The target is sporulation protein Cse60 from Paenibacillus.

Target sequence: MAYYAVETFEAHDITELSDMIDELISAMKQGQLIDIKYQAVPTTVSTNTAHKGPSDTKYTAMVIFTK

Starting binder sequence: SPEVRVERRIVGLEDFPDYQLIITQTEIEYGDRADLLVEVLVTPASDPDDVLYDISRGSNVPREEADEVRDDYFAFALRMGRKLIRRREERLRN

The predicted pose of the binder on its target:
Amino acid sequence: MAYYAVETFEAHDITELSDMIDELISAMKQGQLIDIKYQAVPTTVSTNTAHKGPSDTKYTAMVIFTK
Amino acid sequence: SPEVRVERRIVGLEDFPDYQLIITQTEIEYGDRADLLVEVLVTPASDPDDVLYDISRGSNVPREEADEVRDDYFAFALRMGRKLIRRREERLRN
Repeated sequence: MAYYAVETFEAHDITELSDMIDELISAMKQGQLIDIKYQAVPTTVSTNTAHKGPSDTKYTAMVIFTK
Repeated sequence: SPEVRVERRIVGLEDFPDYQLIITQTEIEYGDRADLLVEVLVTPASDPDDVLYDISRGSNVPREEADEVRDDYFAFALRMGRKLIRRREERLRN
């Protein structure tokens, strides 16, 4: 009856990504969440300040759960 | 061949008239599955090229769920877009 489902999210700031994940997880019943796979990917390389700007990094997550 | 549908909407917000959301929904149907994606850009209403936030959400679902997920994703876009704007306004006030 239950099956695995996957939702993906992307944002340019970790707080934005966290908000989307939190909203999805808050709607889940106990035990539905299986895993969260997170990745930060540089989208542009600039001078040393690139690591401080959220627009230079894309944050992605894959949320794996049961339905 | 897969069927692809792309819809873009510019959405004004009564409670935040200085902002807008540019919501792009993509649906790709092949066989008994569909890929759904929503991208939300938050911009000043006066300047759509000034992207303040760019978030997206996606899933692959059974084709018969696609209409419901499409509607859920649009509601998500509105809810998240408003949350991002509200947080920005609170930060600017402080």

All structures and binding outcomes here come from computational prediction, and none has been measured experimentally.

## Variant 1

Arg57, on the binder's strand 4, forms a salt bridge with target Glu7 and rests against target Phe9. Would Arg57Val be predicted to bind better or worse than the running best, here the starting design?

Prediction: Far worse, and the starting design stays. The variant has no reliable bound position. Valine probably offers neither the charge for Glu7 nor the reach for Phe9.

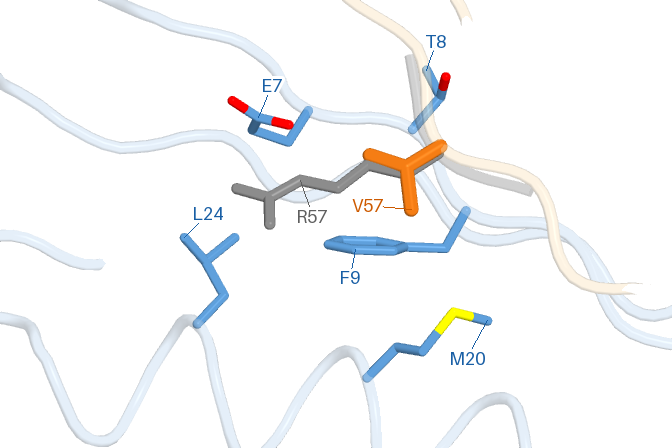
Arg57Val overlaid on the earlier pose near target Glu7 and Phe9, with the old side chain gray, the new one orange and target residues blue. Here and below, any dashes link polar atoms that lie close in one sampled model; the text counts only contacts that most of the models share.

## Variant 2

Binder Gly58, on strand 4, hydrogen-bonds through its backbone to target Thr8. If Gly58Ser is introduced, does predicted binding go down?

Prediction: No, it goes up, and Gly58Ser joins the running best. Ser58 keeps the backbone pairing with Thr8 and adds no contact. Being less flexible than glycine, serine may steady the strand.

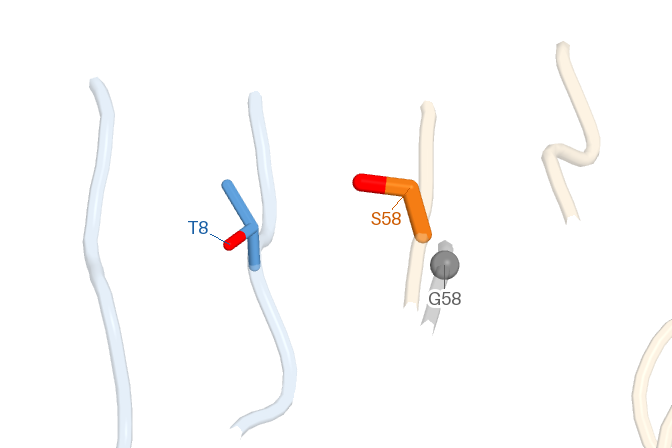
Gly58Ser beside target Thr8.

## Variant 3

Tyr73, on the binder's helix 1, lies against target Glu7 and hydrogen-bonds to it. What is the impact of Tyr73Ile on predicted binding strength?

Prediction: It decreases sharply, so Tyr73 stays. Ile73 makes no lasting target contact. New hydrogen bonds form elsewhere, but binder Glu65 loses its salt bridge to target Lys67. Tyrosine's reach and hydroxyl appear to suit Glu7.

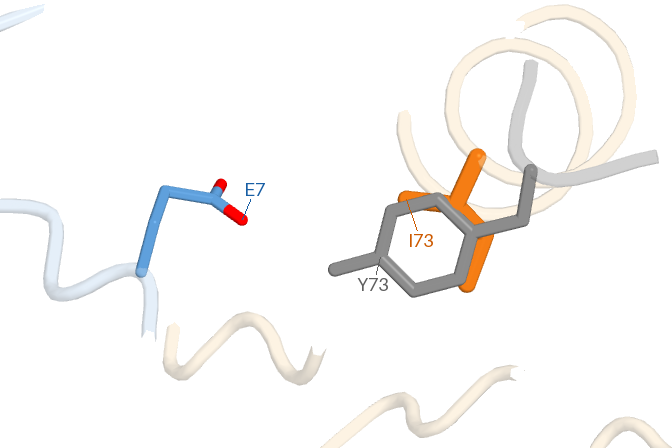
Tyr73Ile beside target Glu7.

## Variant 4

Binder Val51 sits in a loop without lasting target contact, while Arg79 on helix 1 forms a salt bridge with target Glu23. Is the version with Val51Gln and Arg79Tyr expected to be a better binder than the running best?

Prediction: No, it is poorer, and both mutations are dropped. Gln51 stays disengaged. Tyr79 meets Glu23 with a hydrogen bond, and binder Lys83 loses its salt bridge to target Asp19. Weaker charge pairing is a plausible cause, though neither mutation is tested alone.

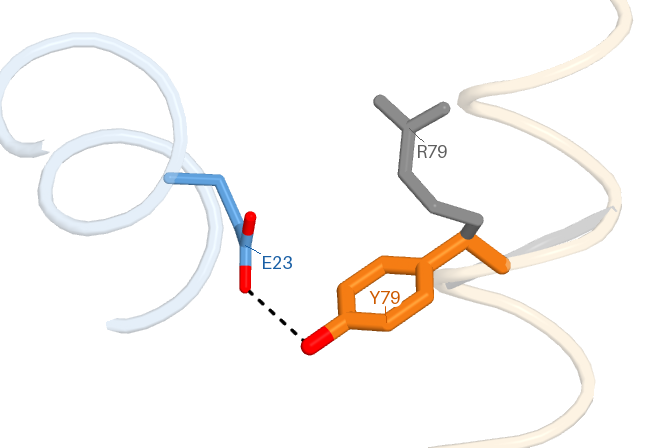
Arg79Tyr beside target Glu23.

## Variant 5

Binder Arg57 and Tyr73 both engage target Glu7, and Arg57 also touches target Phe9. With Arg57Ile and Tyr73Ser, is modelled binding tightened or loosened?

Prediction: Greatly loosened, by the look of it, and neither is kept. No dependable binding arrangement emerges. Removing both partners of Glu7 is the likely reason, consistent with the earlier single mutations at these positions.

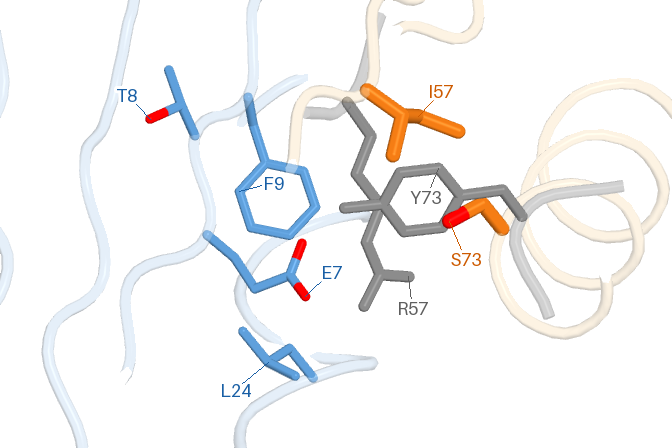
Arg57Ile and Tyr73Ser overlaid on the earlier pose near target Glu7 and Phe9.

## Variant 6

Binder Tyr53, on strand 4, leans on target Glu16, and Phe76, on helix 1, covers target Phe9 and Met20. Would Tyr53Glu with Phe76Met be expected to hurt binding?

Prediction: Yes, badly, so the running best stands. Glu53 brings a negative charge close to Glu16, while Met76 leaves Phe9 and only grazes target Met20 and Glu23. Lost hydrophobic packing, repulsion or both could be responsible.

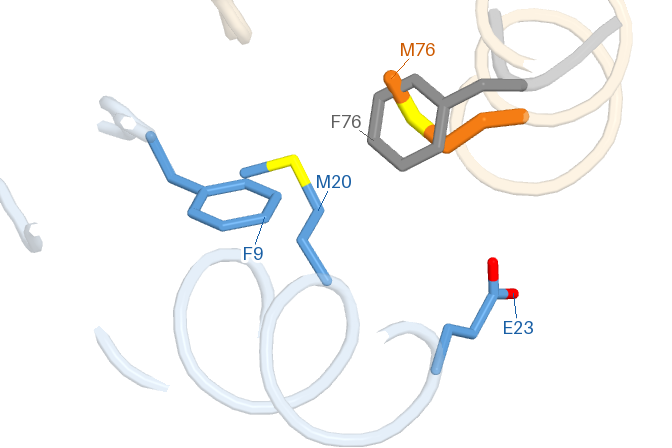
Phe76Met near target Phe9, Met20 and Glu23.

## Variant 7

Binder Ser59, on strand 4, brushes target Val6 and Glu7, while Ile85 on helix 1 has no stable target contact. Would Ser59Gly with Ile85Val be predicted to bind better or worse than the running best?

Prediction: Worse, and both are discarded. Contacts at these positions are unchanged, though binder Asp54 slips off target His12. Glycine might loosen the strand, or valine might weaken the helix, but the contacts do not settle it.

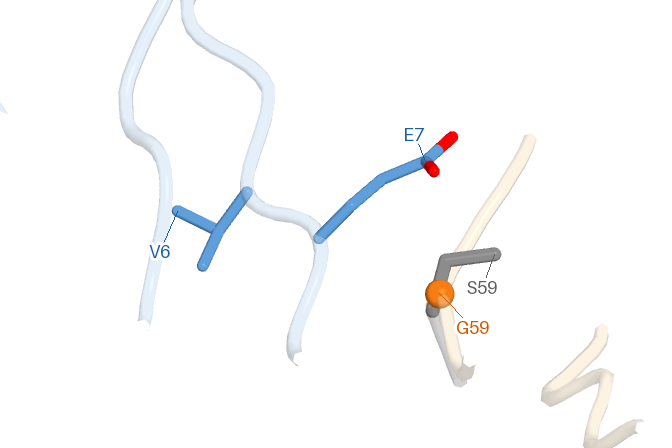
Ser59Gly near target Val6 and Glu7.

## Variant 8

Binder Ile55, on strand 4, nestles against target Ala11 and Met20. Does introducing Ile55Leu lower predicted binding?

Prediction: No, it holds about steady, and Ile55 stays. Leu55 keeps both contacts and also reaches target Glu16. This patch seems to accept either shape of aliphatic side chain.

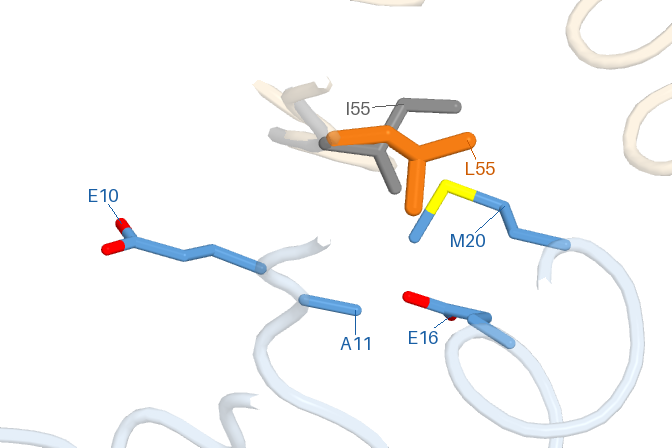
Ile55Leu near target Ala11, Glu16 and Met20.

## Variant 9

Binder Met80, on helix 1, lies across Asp19 and Met20 of the target's helix. How does Met80Tyr affect computed binding strength?

Prediction: It decreases, and the mutation is dropped. Tyr80 keeps both contacts and adds a hydrogen bond to the Met20 backbone, so the contacts do not explain the decline. The hydroxyl-tipped ring may be slightly too long for the site.

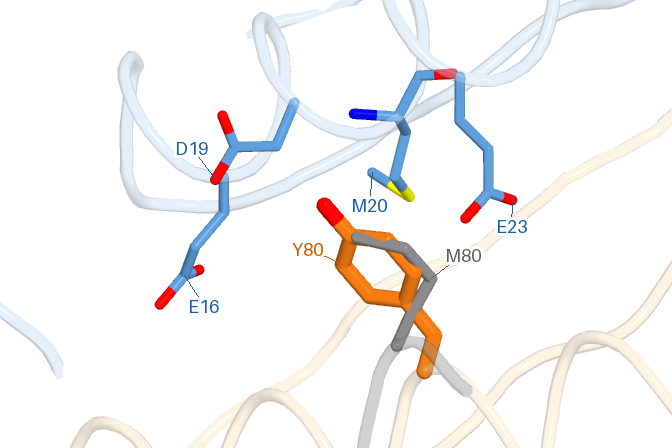
Met80Tyr near target Asp19 and Met20.

## Variant 10

Binder Arg57 pairs with target Glu7 and touches target Phe9, while Arg87 on helix 1 forms a salt bridge with target Asp19. Is the version with Arg57Lys and Arg87Gln a better predicted binder than the running best?

Prediction: No, it is much poorer, and both arginines stay. Lys57 retains its partners, but Gln87 only skims Asp19, and binder Phe76 comes away from Phe9. The missing salt bridge, lysine's different shape, or both may be to blame.

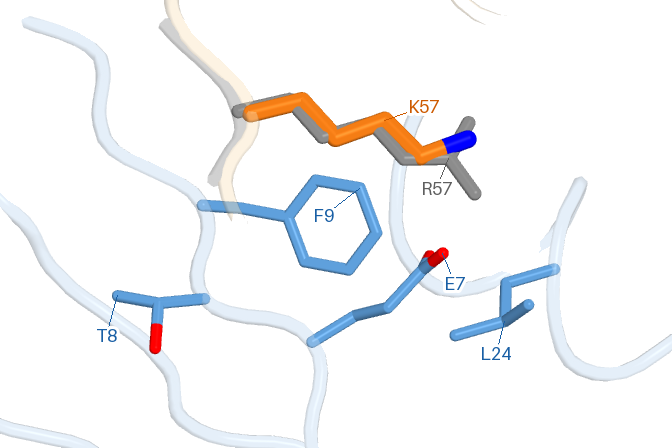
Arg57Lys near target Glu7 and Phe9.

## Variant 11

Binder Tyr73 hydrogen-bonds to target Glu7, and Phe76 sits against target Phe9 and Met20. Do Tyr73Trp and Phe76Arg together tighten or loosen modelled binding?

Prediction: They loosen it greatly, and neither is carried forward. Trp73 hardly meets Glu7, and Arg76 trades the hydrophobic patch for a salt bridge with target Glu23. The new charge pair apparently cannot replace the lost packing and hydrogen bond.

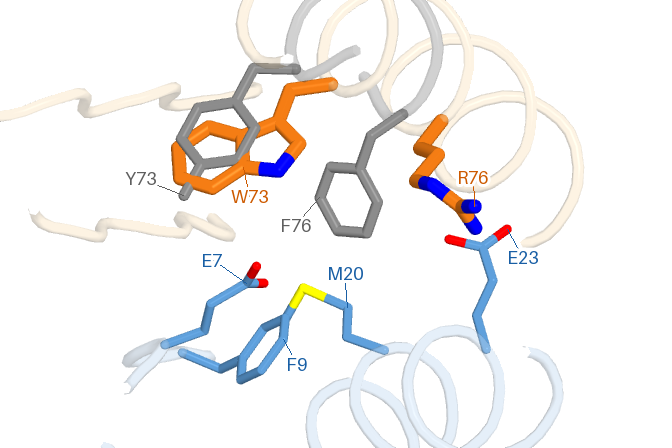
Phe76Arg and Tyr73Trp near target Glu7, Phe9, Met20 and Glu23.

## Variant 12

Binder Asp50 lies in a loop and has no persistent contact with the target. Would Asp50Glu be expected to hurt binding?

Prediction: No, it likely has no real effect, and Asp50 stays. The longer Glu50 just brushes target Lys52, probably too fleetingly for their opposite charges to matter.

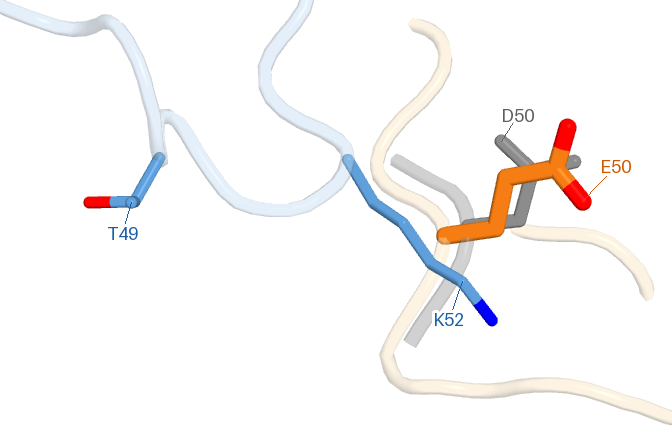
Asp50Glu near target Thr49 and Lys52.

## Variant 13

Binder Arg79 reaches from helix 1 to form a salt bridge with target Glu23. Would Arg79Gln be predicted to bind better or worse than the running best?

Prediction: Worse, so Arg79 stays. Gln79 still hydrogen-bonds to Glu23 but is uncharged. This single mutation, alongside the earlier Arg79Tyr variant, suggests that the positive charge itself is useful.

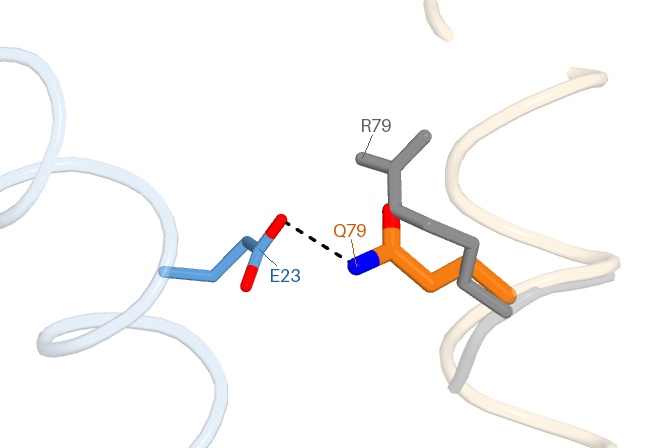
Arg79Gln beside target Glu23.

## Variant 14

Binder Tyr53 rests against target Glu16, and Met80 against target Asp19 and Met20. If Tyr53Asp and Met80His are introduced, does predicted binding go down?

Prediction: No, it goes up, and both join Gly58Ser in the running best. His80 keeps methionine's packing, extends it to target Glu23 and hydrogen-bonds to Glu16 and Glu23. Asp53 lightly touches target His12 and Pro54, and binder Asp54 now hydrogen-bonds to His12. A compact polar ring plausibly suits this acidic helix, but neither mutation can be credited alone.

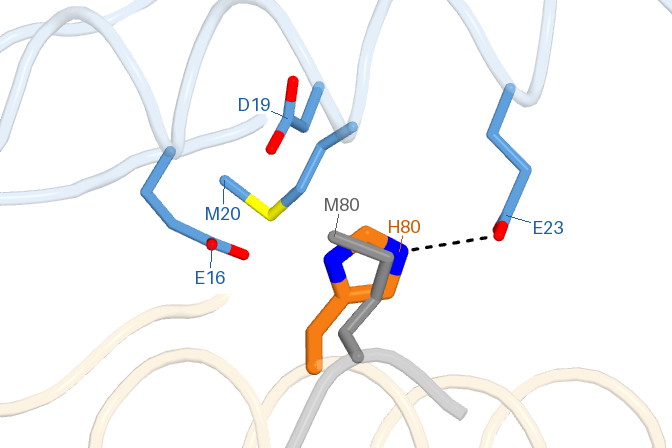
Met80His among target Glu16, Asp19, Met20 and Glu23.

## Variant 15

On the binder's strand 4, Ser58 pairs with the backbone of target Thr8, and Pro62 lies against target Tyr3. What impact do Ser58Gln and Pro62Thr have on predicted binding strength?

Prediction: It decreases, and both are discarded. Gln58 preserves the backbone pairing, whereas Thr62 loses hold of Tyr3. That lost packing may be the cost, although glutamine's bulk could also contribute.

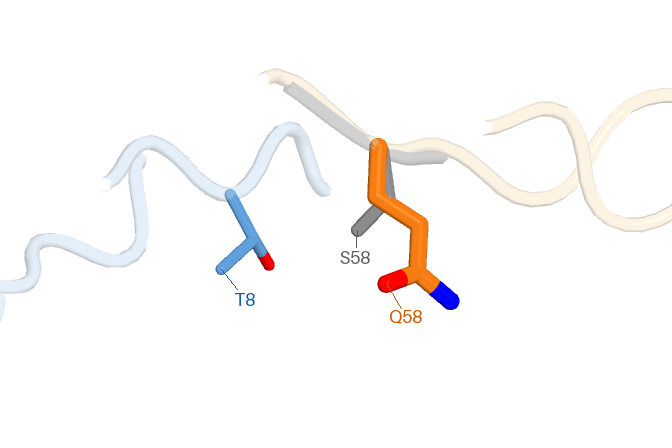
Ser58Gln beside target Thr8.

## Variant 16

Binder Val51 now grazes target His51 and Lys52, and Leu84 on helix 1 touches target Glu16. Is the version with Val51Ile and Leu84Ile expected to bind better than the running best?

Prediction: No, they are on par, and neither mutation is kept. Ile51 has no lasting contact, and Ile84 still touches Glu16. Binder His80 and Arg87 lose their bonds to Glu16 and Asp53 sits close to it, suggesting some leeway around that target residue.

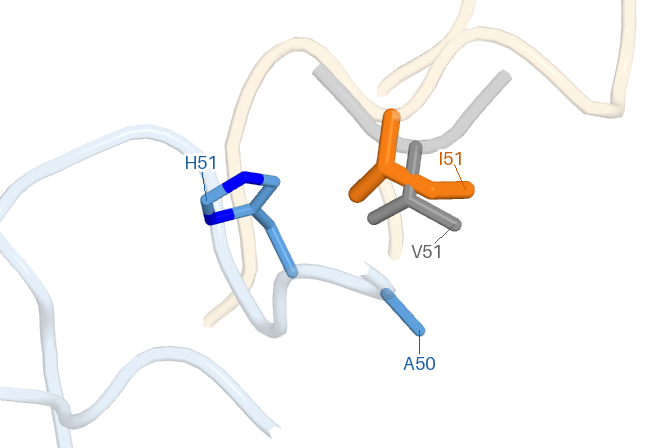
Val51Ile near target Ala50 and His51.

## Variant 17

Binder Asp54, on strand 4, hydrogen-bonds to target His12. Binder His80 hydrogen-bonds to target Glu16 and Glu23 and lies across Asp19, Met20 and Glu23. With Asp54Ser and His80Phe, is modelled binding tightened or loosened?

Prediction: Seemingly neither, and the running best stands. Ser54 keeps the bond to His12, while Phe80 keeps the packing without the hydrogen bonds. The fit of a ring smaller than tyrosine's may therefore matter more than histidine's polarity.

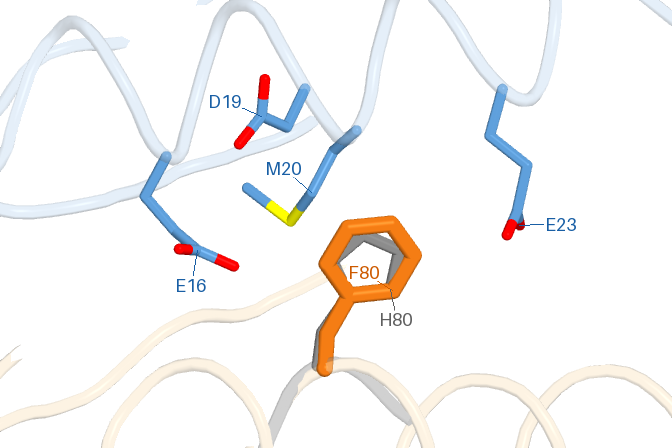
His80Phe among target Glu16, Asp19, Met20 and Glu23.

## Variant 18

Binder Asp53 lightly touches target His12 and Pro54, and binder Asp54 hydrogen-bonds to His12. Would Asp53Gln with Asp54Glu be expected to hurt binding?

Prediction: No, there is likely no real effect, and both aspartates stay. Gln53 skims target Asp13 and Pro54, while Glu54 rests against His12 without the hydrogen bond. This end of the strand appears to tolerate several polar side chains.

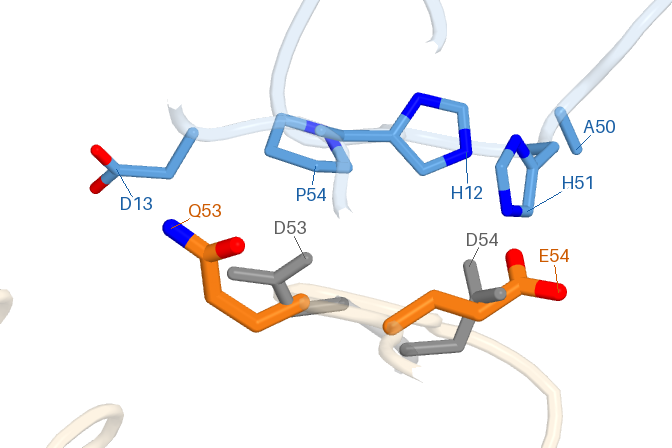
Asp53Gln and Asp54Glu near target His12, Asp13 and Pro54.

## The final design and what the target wants

The overall best is variant 14, carrying Tyr53Asp, Gly58Ser and Met80His. It is predicted to bind far better than the starting design, with a confidently modelled interface.

Final binder sequence: SPEVRVERRIVGLEDFPDYQLIITQTEIEYGDRADLLVEVLVTPASDPDDVLDDISRSSNVPREEADEVRDDYFAFALRHGRKLIRRREERLRN

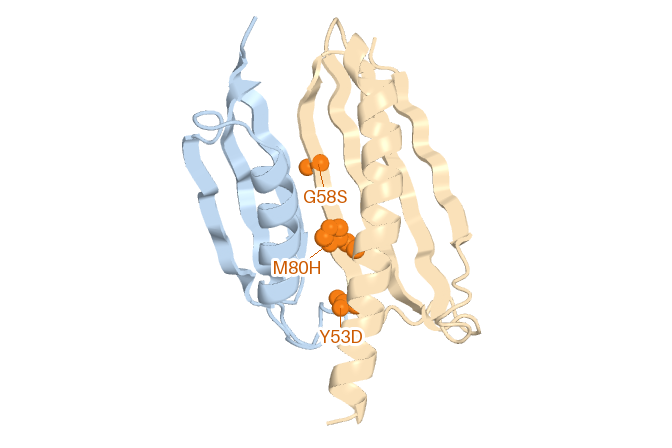
The final complex, with the target pale blue, the binder pale orange and side chains that differ from the start as orange spheres.

The predictions favor a binder strand that pairs with the target's backbone, through Ser56 to target Glu10 and Ser58 to target Thr8, with serine preferred over glycine at 58. Target Glu7 is best served by binder Arg57 and Tyr73, and every variant altering either fares far worse. Target Phe9 and Met20 appear to want hydrophobic cover, supplied by binder Phe76 and, over Met20, isoleucine or leucine at 55.

Along the target's acidic helix, the predictions favor positive side chains: binder Arg79 facing Glu23, and Lys83 and Arg87 facing Asp19. Binder position 80 accommodates histidine or phenylalanine, while tyrosine does worse than methionine. Binder Pro62 against target Tyr3 also seems worth keeping, and positions 50, 53 and 54 allow some polar variation.

The changes to avoid, on these predictions, are stripping Glu7 of its partners, neutralizing the arginines that face the acidic helix, and giving up the aromatic ring over Phe9, even in exchange for a new salt bridge.